Q: What chemical problem does this site pose?

A: The target, a STAS domain-containing protein from Paraconexibacter antarcticus, offers hydrophobic side chains interspersed with charges of both signs, beside a loop rich in proline and aspartate. A nanobody has to cover the greasy parts without stranding the charges. All structures and binding outcomes here come from computation, not from experiments.

Q: The target sequence is: MRPGEFRTDLEKFDARTHVLRCFGELDITSMLMCRQAVMQVTAPCLVLDLRELSFLDSSGIAVLLIAQRRHRGGRLATCVSPGGRVARILALAGLEPALGVSPSIAGALAALSPADGTPHPADLDLPPA

The starting nanobody, numbered sequentially along its chain, is: QVQLQESGGGLVQAGGSLRLSCAASGNTDDVIFTGWYRQAPGKERELVAGIRYNGRTYYADSVKGRFTISRDNAKNTVYLQMNSLKPEDTAVYYCAVRVYGTTRERPRKSYWGQGTQVTVSS

Computed backbone of the complex, before any changes:
């Protein structure tokens, strides 16, 4: 992987939730790729995992807000490294509530809309035997 | 990396109770599932109870109503309260966690404890 090269990875966490990981620099040069990745999300809930994002500016923030508009009502959460540059930028911009910012992936997942009933065992993400 | 330490096993008479503890240390912020498994001699390891990142729980039919899983986030510890124990509950009990990883190559990992013996005498 080249340093600073922007890329994404979209993972289906479960039937209701996708996790979009972003790597590198999210700015005017990469915002279209990120937007395209956001548009590929088909789950009602989305976690943006920004812990490996090294740079974020206003162009990148605009894409994050597109993701938020697509997943309203507490159906978006965002994971950042605590004390990192991205975390500071989002805090200074006052976007922590709008993006559901959390310092951990488990915290971000837990902040999304509650799941129904008792999960089926096949839907558990079990440790392999 | 996550390290797990089980405790609370031992010998108990049928009808008695035990509380197992699974204390997690290391990078525990991304634990998305904790489960208690058991393996009796000559049998396959089976999931007994589990708790997800959102607090939802699962119980095997054989223990439902008798066992309760709970979590203390301040102590990074998951408990299995085992009531109305029966001789067929005799097994080595293992704690396991599923972690949503931070690397792009390995997004999820699992860690296991060493196991704790539970013996229920008639």
């Amino acid at each position: 992987m080249r340093p600073g090269e922007f890329r994404t990875d979209l993972e289906k966490f479960d039937a209701r939730t996708h996790v979009l990981r972003c790597f590198g620099e999210l700015d005017i040069t990469s915002m279209l790729m990120c937007r395209q990745a956001v548009m590929q999300v088909t789950a009602p809930c989305l976690v943006l995992d920004l812990r490996e994002l090294s740079f974020l500016d206003s162009s990148g923030i605009a894409v994050l807000l597109i993701a938020q508009r697509r997943h309203r009502g507490g159906r978006l959460a965002t994971c950042v490294s605590p004390g990192g540059r991205v975390a500071r930028i989002l805090a200074l911009a006052g976007l922590e509530p709008a993006l559901g910012v959390s310092p951990s992936i488990a915290g971000a997942l837990a902040a999304l809309s509650p799941a129904d009933g008792t999960p089926h065992p096949a839907d558990l993400d079990l440790p392999p035997a | 990396q996550v390290q797990l330490q089980e405790s609370g096993g031992g010998l108990v008479q049928a009808g008695g109770s035990l509380r197992l503890s699974c204390a997690a240390s290391g990078n525990t912020d991304d634990v998305i599932f904790t489960g208690w498994y058991r393996q009796a001699p000559g049998k396959e390891r089976e999931l007994v109870a589990g708790i997800r990142y959102n607090g939802r729980t699962y119980y095997a039919d054989s223990v439902k109503g008798r066992f309760t899983i709970s979590r203390d986030n301040a102590k990074n510890t998951v408990y299995l309260q085992m009531n109305s124990l029966k001789p067929e509950d005799t097994a080595v009990y293992y704690c396991a966690v599923r972690v949503y990883g931070t690397t792009r190559e390995r997004p999820r990992k699992s860690y296991w404890g060493q196991g704790t013996q539970v013996t229920v005498s008639s």

Take I32N in CDR1 with R98H in CDR3: keep or toss?

A: Toss; predicted binding worsens greatly. Binder I32 rests against target F13, while binder R98 lies along target P127 and forms a salt bridge with D125. The variant has no reliable placement. Losing both a hydrophobic contact and a full positive charge may be the cause, but their effects can't be separated.

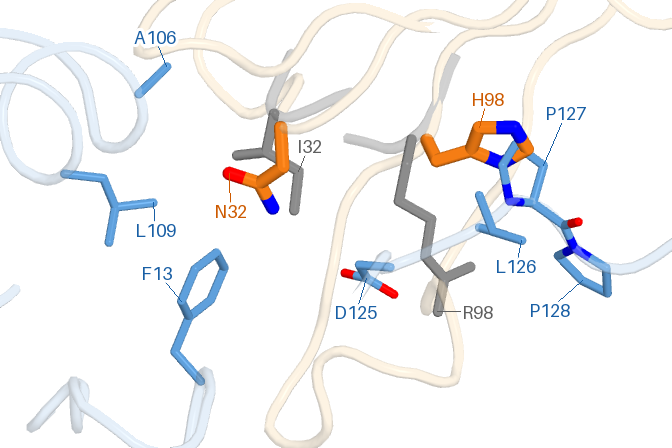
I32N and R98H laid onto the earlier pose near target F13, D125 and P127, with old side chains gray, new ones orange and target residues blue. Each close-up shows one of several predicted models, with close polar atoms joined by dashes; some don't hold up in repeat predictions, and the text doesn't count them.

Q: Does R56N in CDR2, with K109Y in CDR3, sacrifice binding strength?

A: No, predicted strength improves, and this becomes the running best. Binder R56 touches target P119. Asparagine keeps that contact, adds A115 and hydrogen bonds to the backbone of G117, so a short polar side chain seems to suit this loop. Binder position 109 has no steady contact before or after, though it could contribute indirectly.

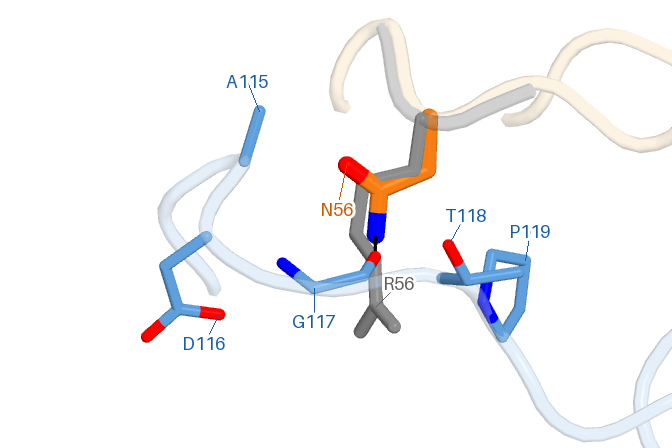
R56N beside target A115, G117 and P119.

Q: Compared with the running best, does Y100E with R108Y, both in CDR3, improve binding?

A: No, predicted binding declines sharply. Binder Y100 hydrogen bonds to target E11 and nestles against F13, V19, R21 and I105. Binder R108 forms a salt bridge with the same E11 and grips F13, including its backbone. No dependable pose emerges, plausibly because E11 loses both partners and may face another acid.

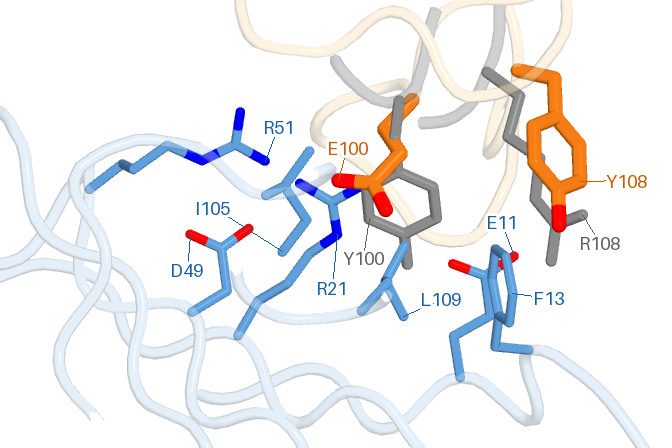
Y100E and R108Y laid onto the earlier pose near target E11, F13, R21 and I105.

Q: N54L with N56H, both in CDR2: keep or toss?

A: Toss; modelled binding worsens. Binder N54 touches target A110 and hydrogen bonds to S113 and its backbone, while binder N56 bonds to the backbone of target G117. The new pose is uncertain. Leucine's side chain cannot hydrogen bond and histidine is bulkier than asparagine, so either could upset this patch.

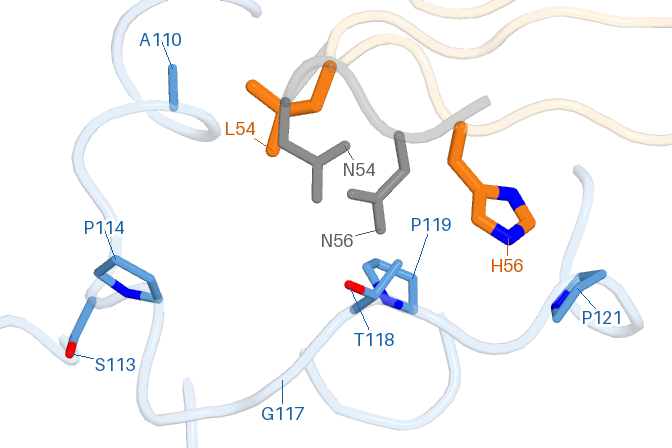
N54L and N56H near target A110, S113 and G117.

Q: Does R108Y with S110E, also in CDR3, cost binding strength?

A: Yes, a great deal, by the prediction. Binder R108's salt bridge to target E11 is again given up, and binder S110, which only grazes target L126 and P127, becomes a larger acid. With no trustworthy pose, the arginine is a suspect, but glutamate beside those nonpolar residues could hurt too.

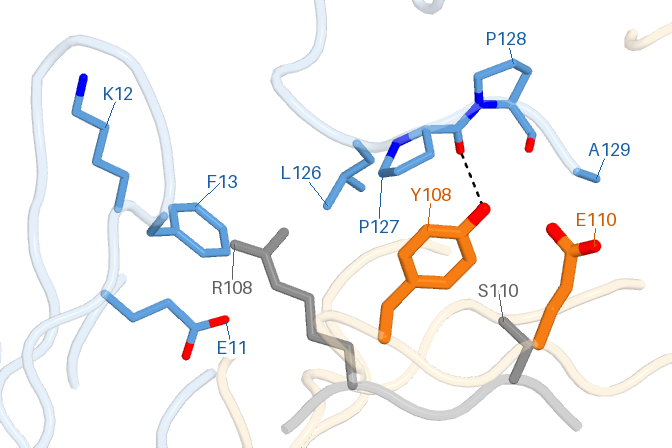
R108Y and S110E near target E11, F13, L126 and P127.

Q: Does R52P in CDR2 bind better than the running best?

A: No, computed binding declines. Binder R52 lies against target P119 and L124, and the proline version finds no settled position. Proline lacks arginine's reach and charge, and might also distort the binder's backbone.

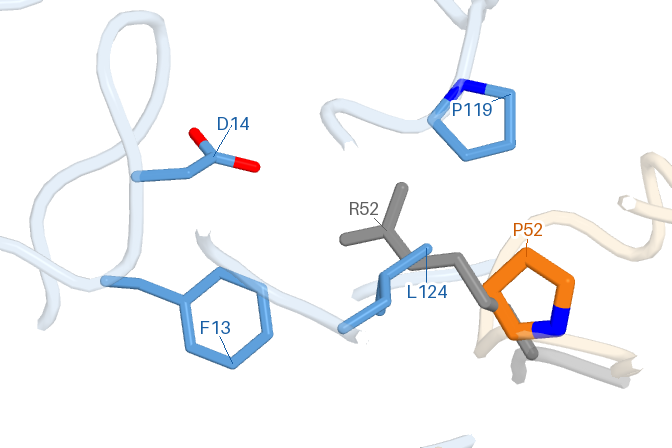
R52P near target P119 and L124.

Q: R108E alone: keep or toss?

A: Toss; expected binding worsens. The salt bridge to target E11 and the hydrogen bond to the F13 backbone vanish, and glutamate merely brushes target F13 and A122. Binder Y37 and R98 find target D123, but binder N54 and N56 lose their bonds to the target backbone. Together with the tyrosine variants, this suggests that E11 needs a positive partner here.

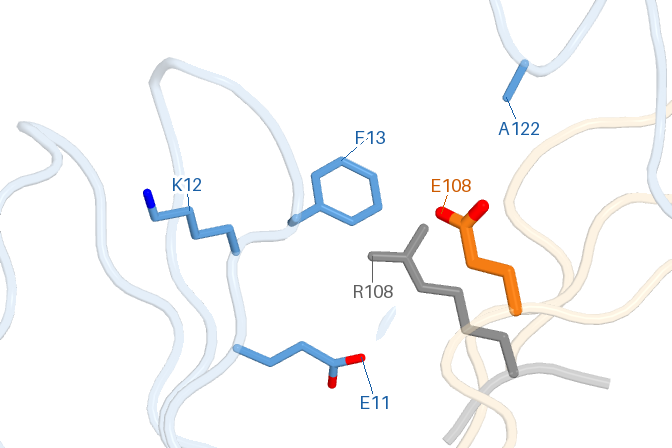
R108E near target E11, F13 and A122.

Q: Does D29N in CDR1, with Y53I in CDR2, give up binding strength?

A: Yes, predicted strength falls. Binder D29 only skims target S104 and A106, whereas binder Y53 spreads across target F13, A106, L109 and A110. The variant cannot be placed with confidence. Isoleucine may be too small to cover that patch, though the pairing leaves this unproven.

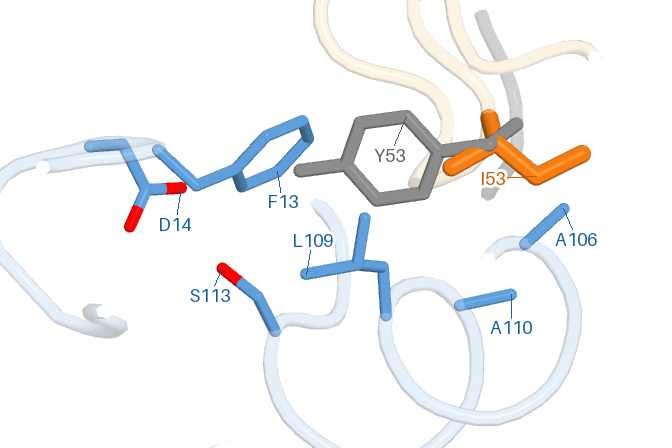
Y53I near target F13, A106, L109 and A110.

Q: Against the running best, does Y100R improve binding?

A: No, modelled binding drops steeply, and no reliable pose remains. Arginine could in principle pair with target E11, but it would replace a ring fitted against target F13, V19 and I105 and bring positive charge near R21. Since the glutamate variant also fares badly, the pocket appears to prefer a neutral aromatic.

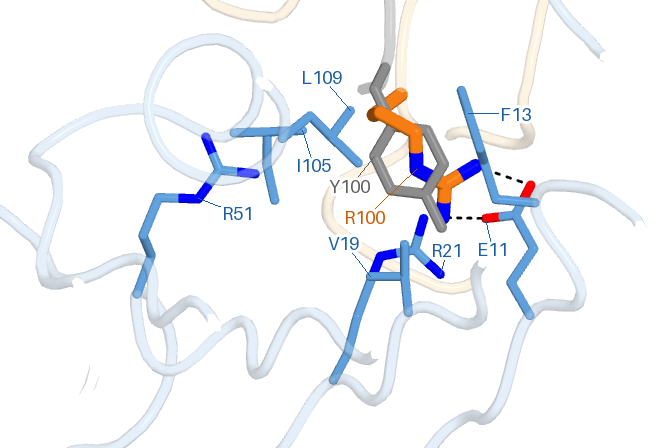
Y100R near target E11, F13, V19, R21 and I105.

Q: D30T in CDR1 with R98K in CDR3: keep or toss?

A: Keep; predicted binding improves greatly, making this the running best. Binder D30 has a salt bridge to target R51 and a hydrogen bond to the I105 backbone, while threonine hardly reaches either. Binder position 98 trades contact with target L126 and P127 for a light touch on D123, L124 and D125. Elsewhere, binder T102 gains a hydrogen bond to target E52, binder P107 meets target R21 and binder W112 meets target L126, although binder G101 loses its bond to R21. The mutated residues' own contacts don't explain the gain, which may come from the interface resettling.

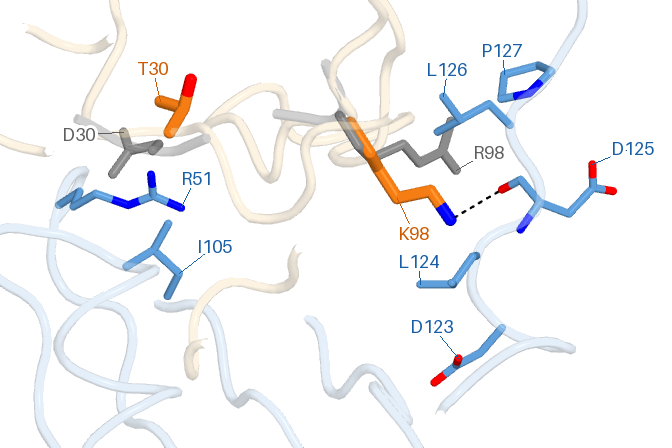
D30T and R98K near target R51, I105, D125 and L126.

Q: Does P107Q in CDR3 sacrifice binding strength?

A: Yes, the computed loss is large. Binder P107 leans on target R21, and the glutamine version has no convincing pose. One lost contact hardly explains so much; a flexible side chain replacing a compact ring may unsettle the loop.

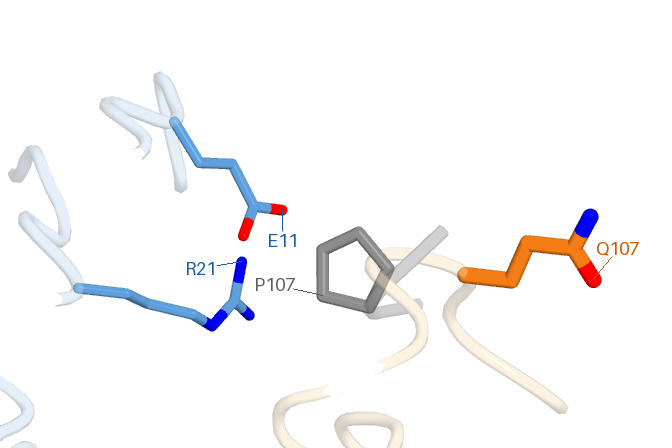
P107Q near target E11 and R21.

Q: Is R52W with Y53E an improvement on the running best?

A: No, predicted binding is far weaker. Binder R52 now has a salt bridge to target D123, which tryptophan cannot form, and glutamate puts a charge where binder Y53 covers target F13, A106, L109 and A110. The pose is unresolved, and either mutation could be responsible.

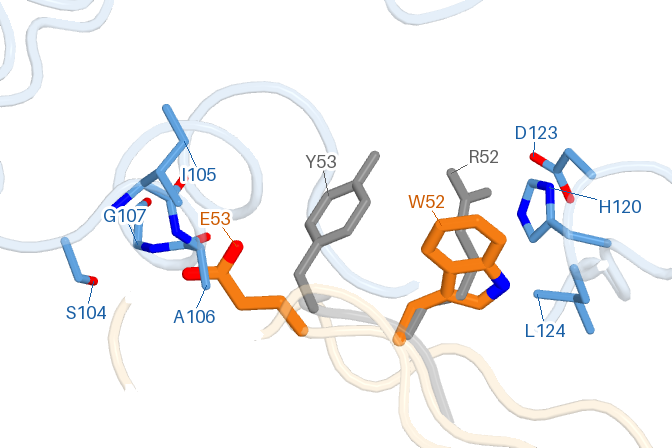
R52W and Y53E laid onto the earlier pose near target A106, D123 and L124.

Q: T103G in CDR3: keep or toss?

A: Keep; modelled binding improves, giving a new running best. Binder position 103 hydrogen bonds to target R21 through its backbone both before and after. Binder R104 gains a backbone bond to target R7, binder P107 reaches target E11 and binder N56 closes against target G117, while binder D29 leaves target S104. Glycine's freedom probably lets the loop sit more snugly.

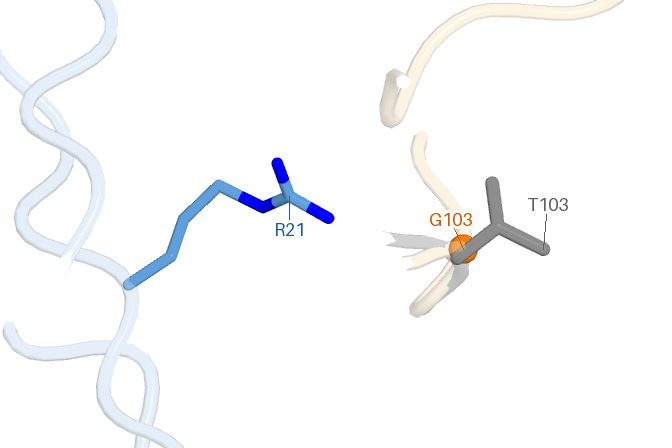
T103G beside target R21.

Q: Does P107H cost binding strength?

A: No, expected strength is about the same, so the running best stays. Binder P107 touches target E11 and R21, and histidine hydrogen bonds to both. However, binder R108 loses its bonds to the backbone of target K12 and F13, which may cancel the gain. Proline is evidently not indispensable, though these contacts don't explain why glutamine fares so differently.

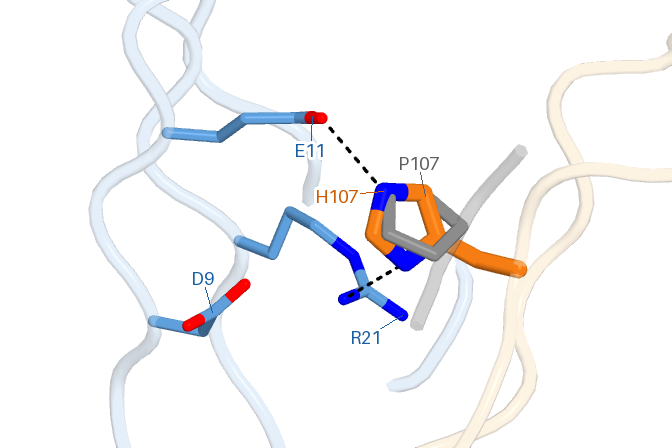
P107H near target E11 and R21.

Q: Compared with the running best, does T30D with R52F improve binding?

A: No, predicted binding declines. Aspartate restores binder position 30's salt bridge to target R51, but at binder position 52 phenylalanine swaps the salt bridge with target D123 for contact with H120. Binder Y58 also loses target P119. Every candidate replacing binder R52 does worse, suggesting that its length and charge matter, though T30D may share the blame.

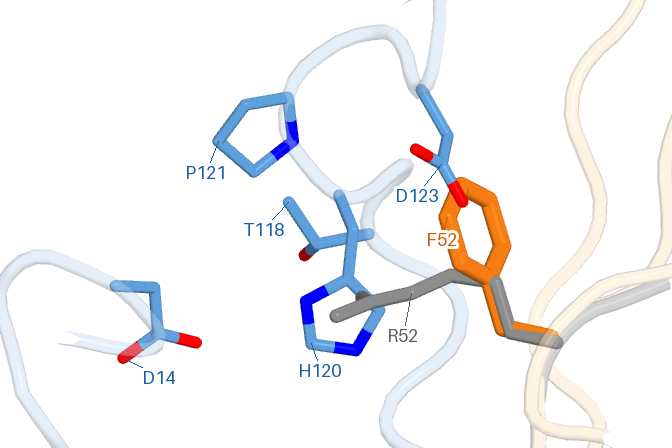
R52F near target H120 and D123.

Q: Which design comes out best overall?

A: The one carrying D30T, R56N, R98K, T103G and K109Y, which has a confidently modelled interface and is predicted to bind far better than the start.

Its sequence is: QVQLQESGGGLVQAGGSLRLSCAASGNTDTVIFTGWYRQAPGKERELVAGIRYNGNTYYADSVKGRFTISRDNAKNTVYLQMNSLKPEDTAVYYCAVKVYGTGRERPRYSYWGQGTQVTVSS

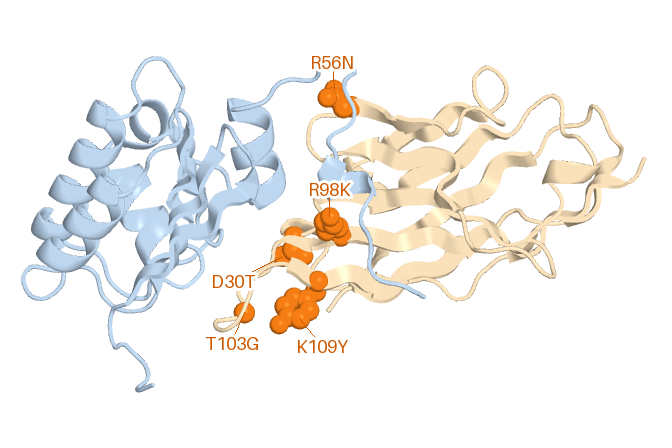
The final complex, with the target pale blue, the binder pale orange and side chains that differ from the start as orange spheres.

Q: What does this target want from a binder?

A: The predictions favor aromatic rings at binder positions 100 and 53, flanking target F13, with Y100 also bonding to target E11. They favor arginine at binder 108 for target E11 and at binder 52 for target D123. Glycine suits binder 103, and proline or histidine suits 107. With less certainty, since they are tested only in pairs, they favor asparagines at binder 54 and 56 for bonding to the target backbone, and threonine at 30 together with lysine at 98.

They argue against charges at binder 100 or 53, loss of either arginine, and glutamine at 107. An added salt bridge or hydrogen bond is no guarantee of a predicted gain when contacts elsewhere give way.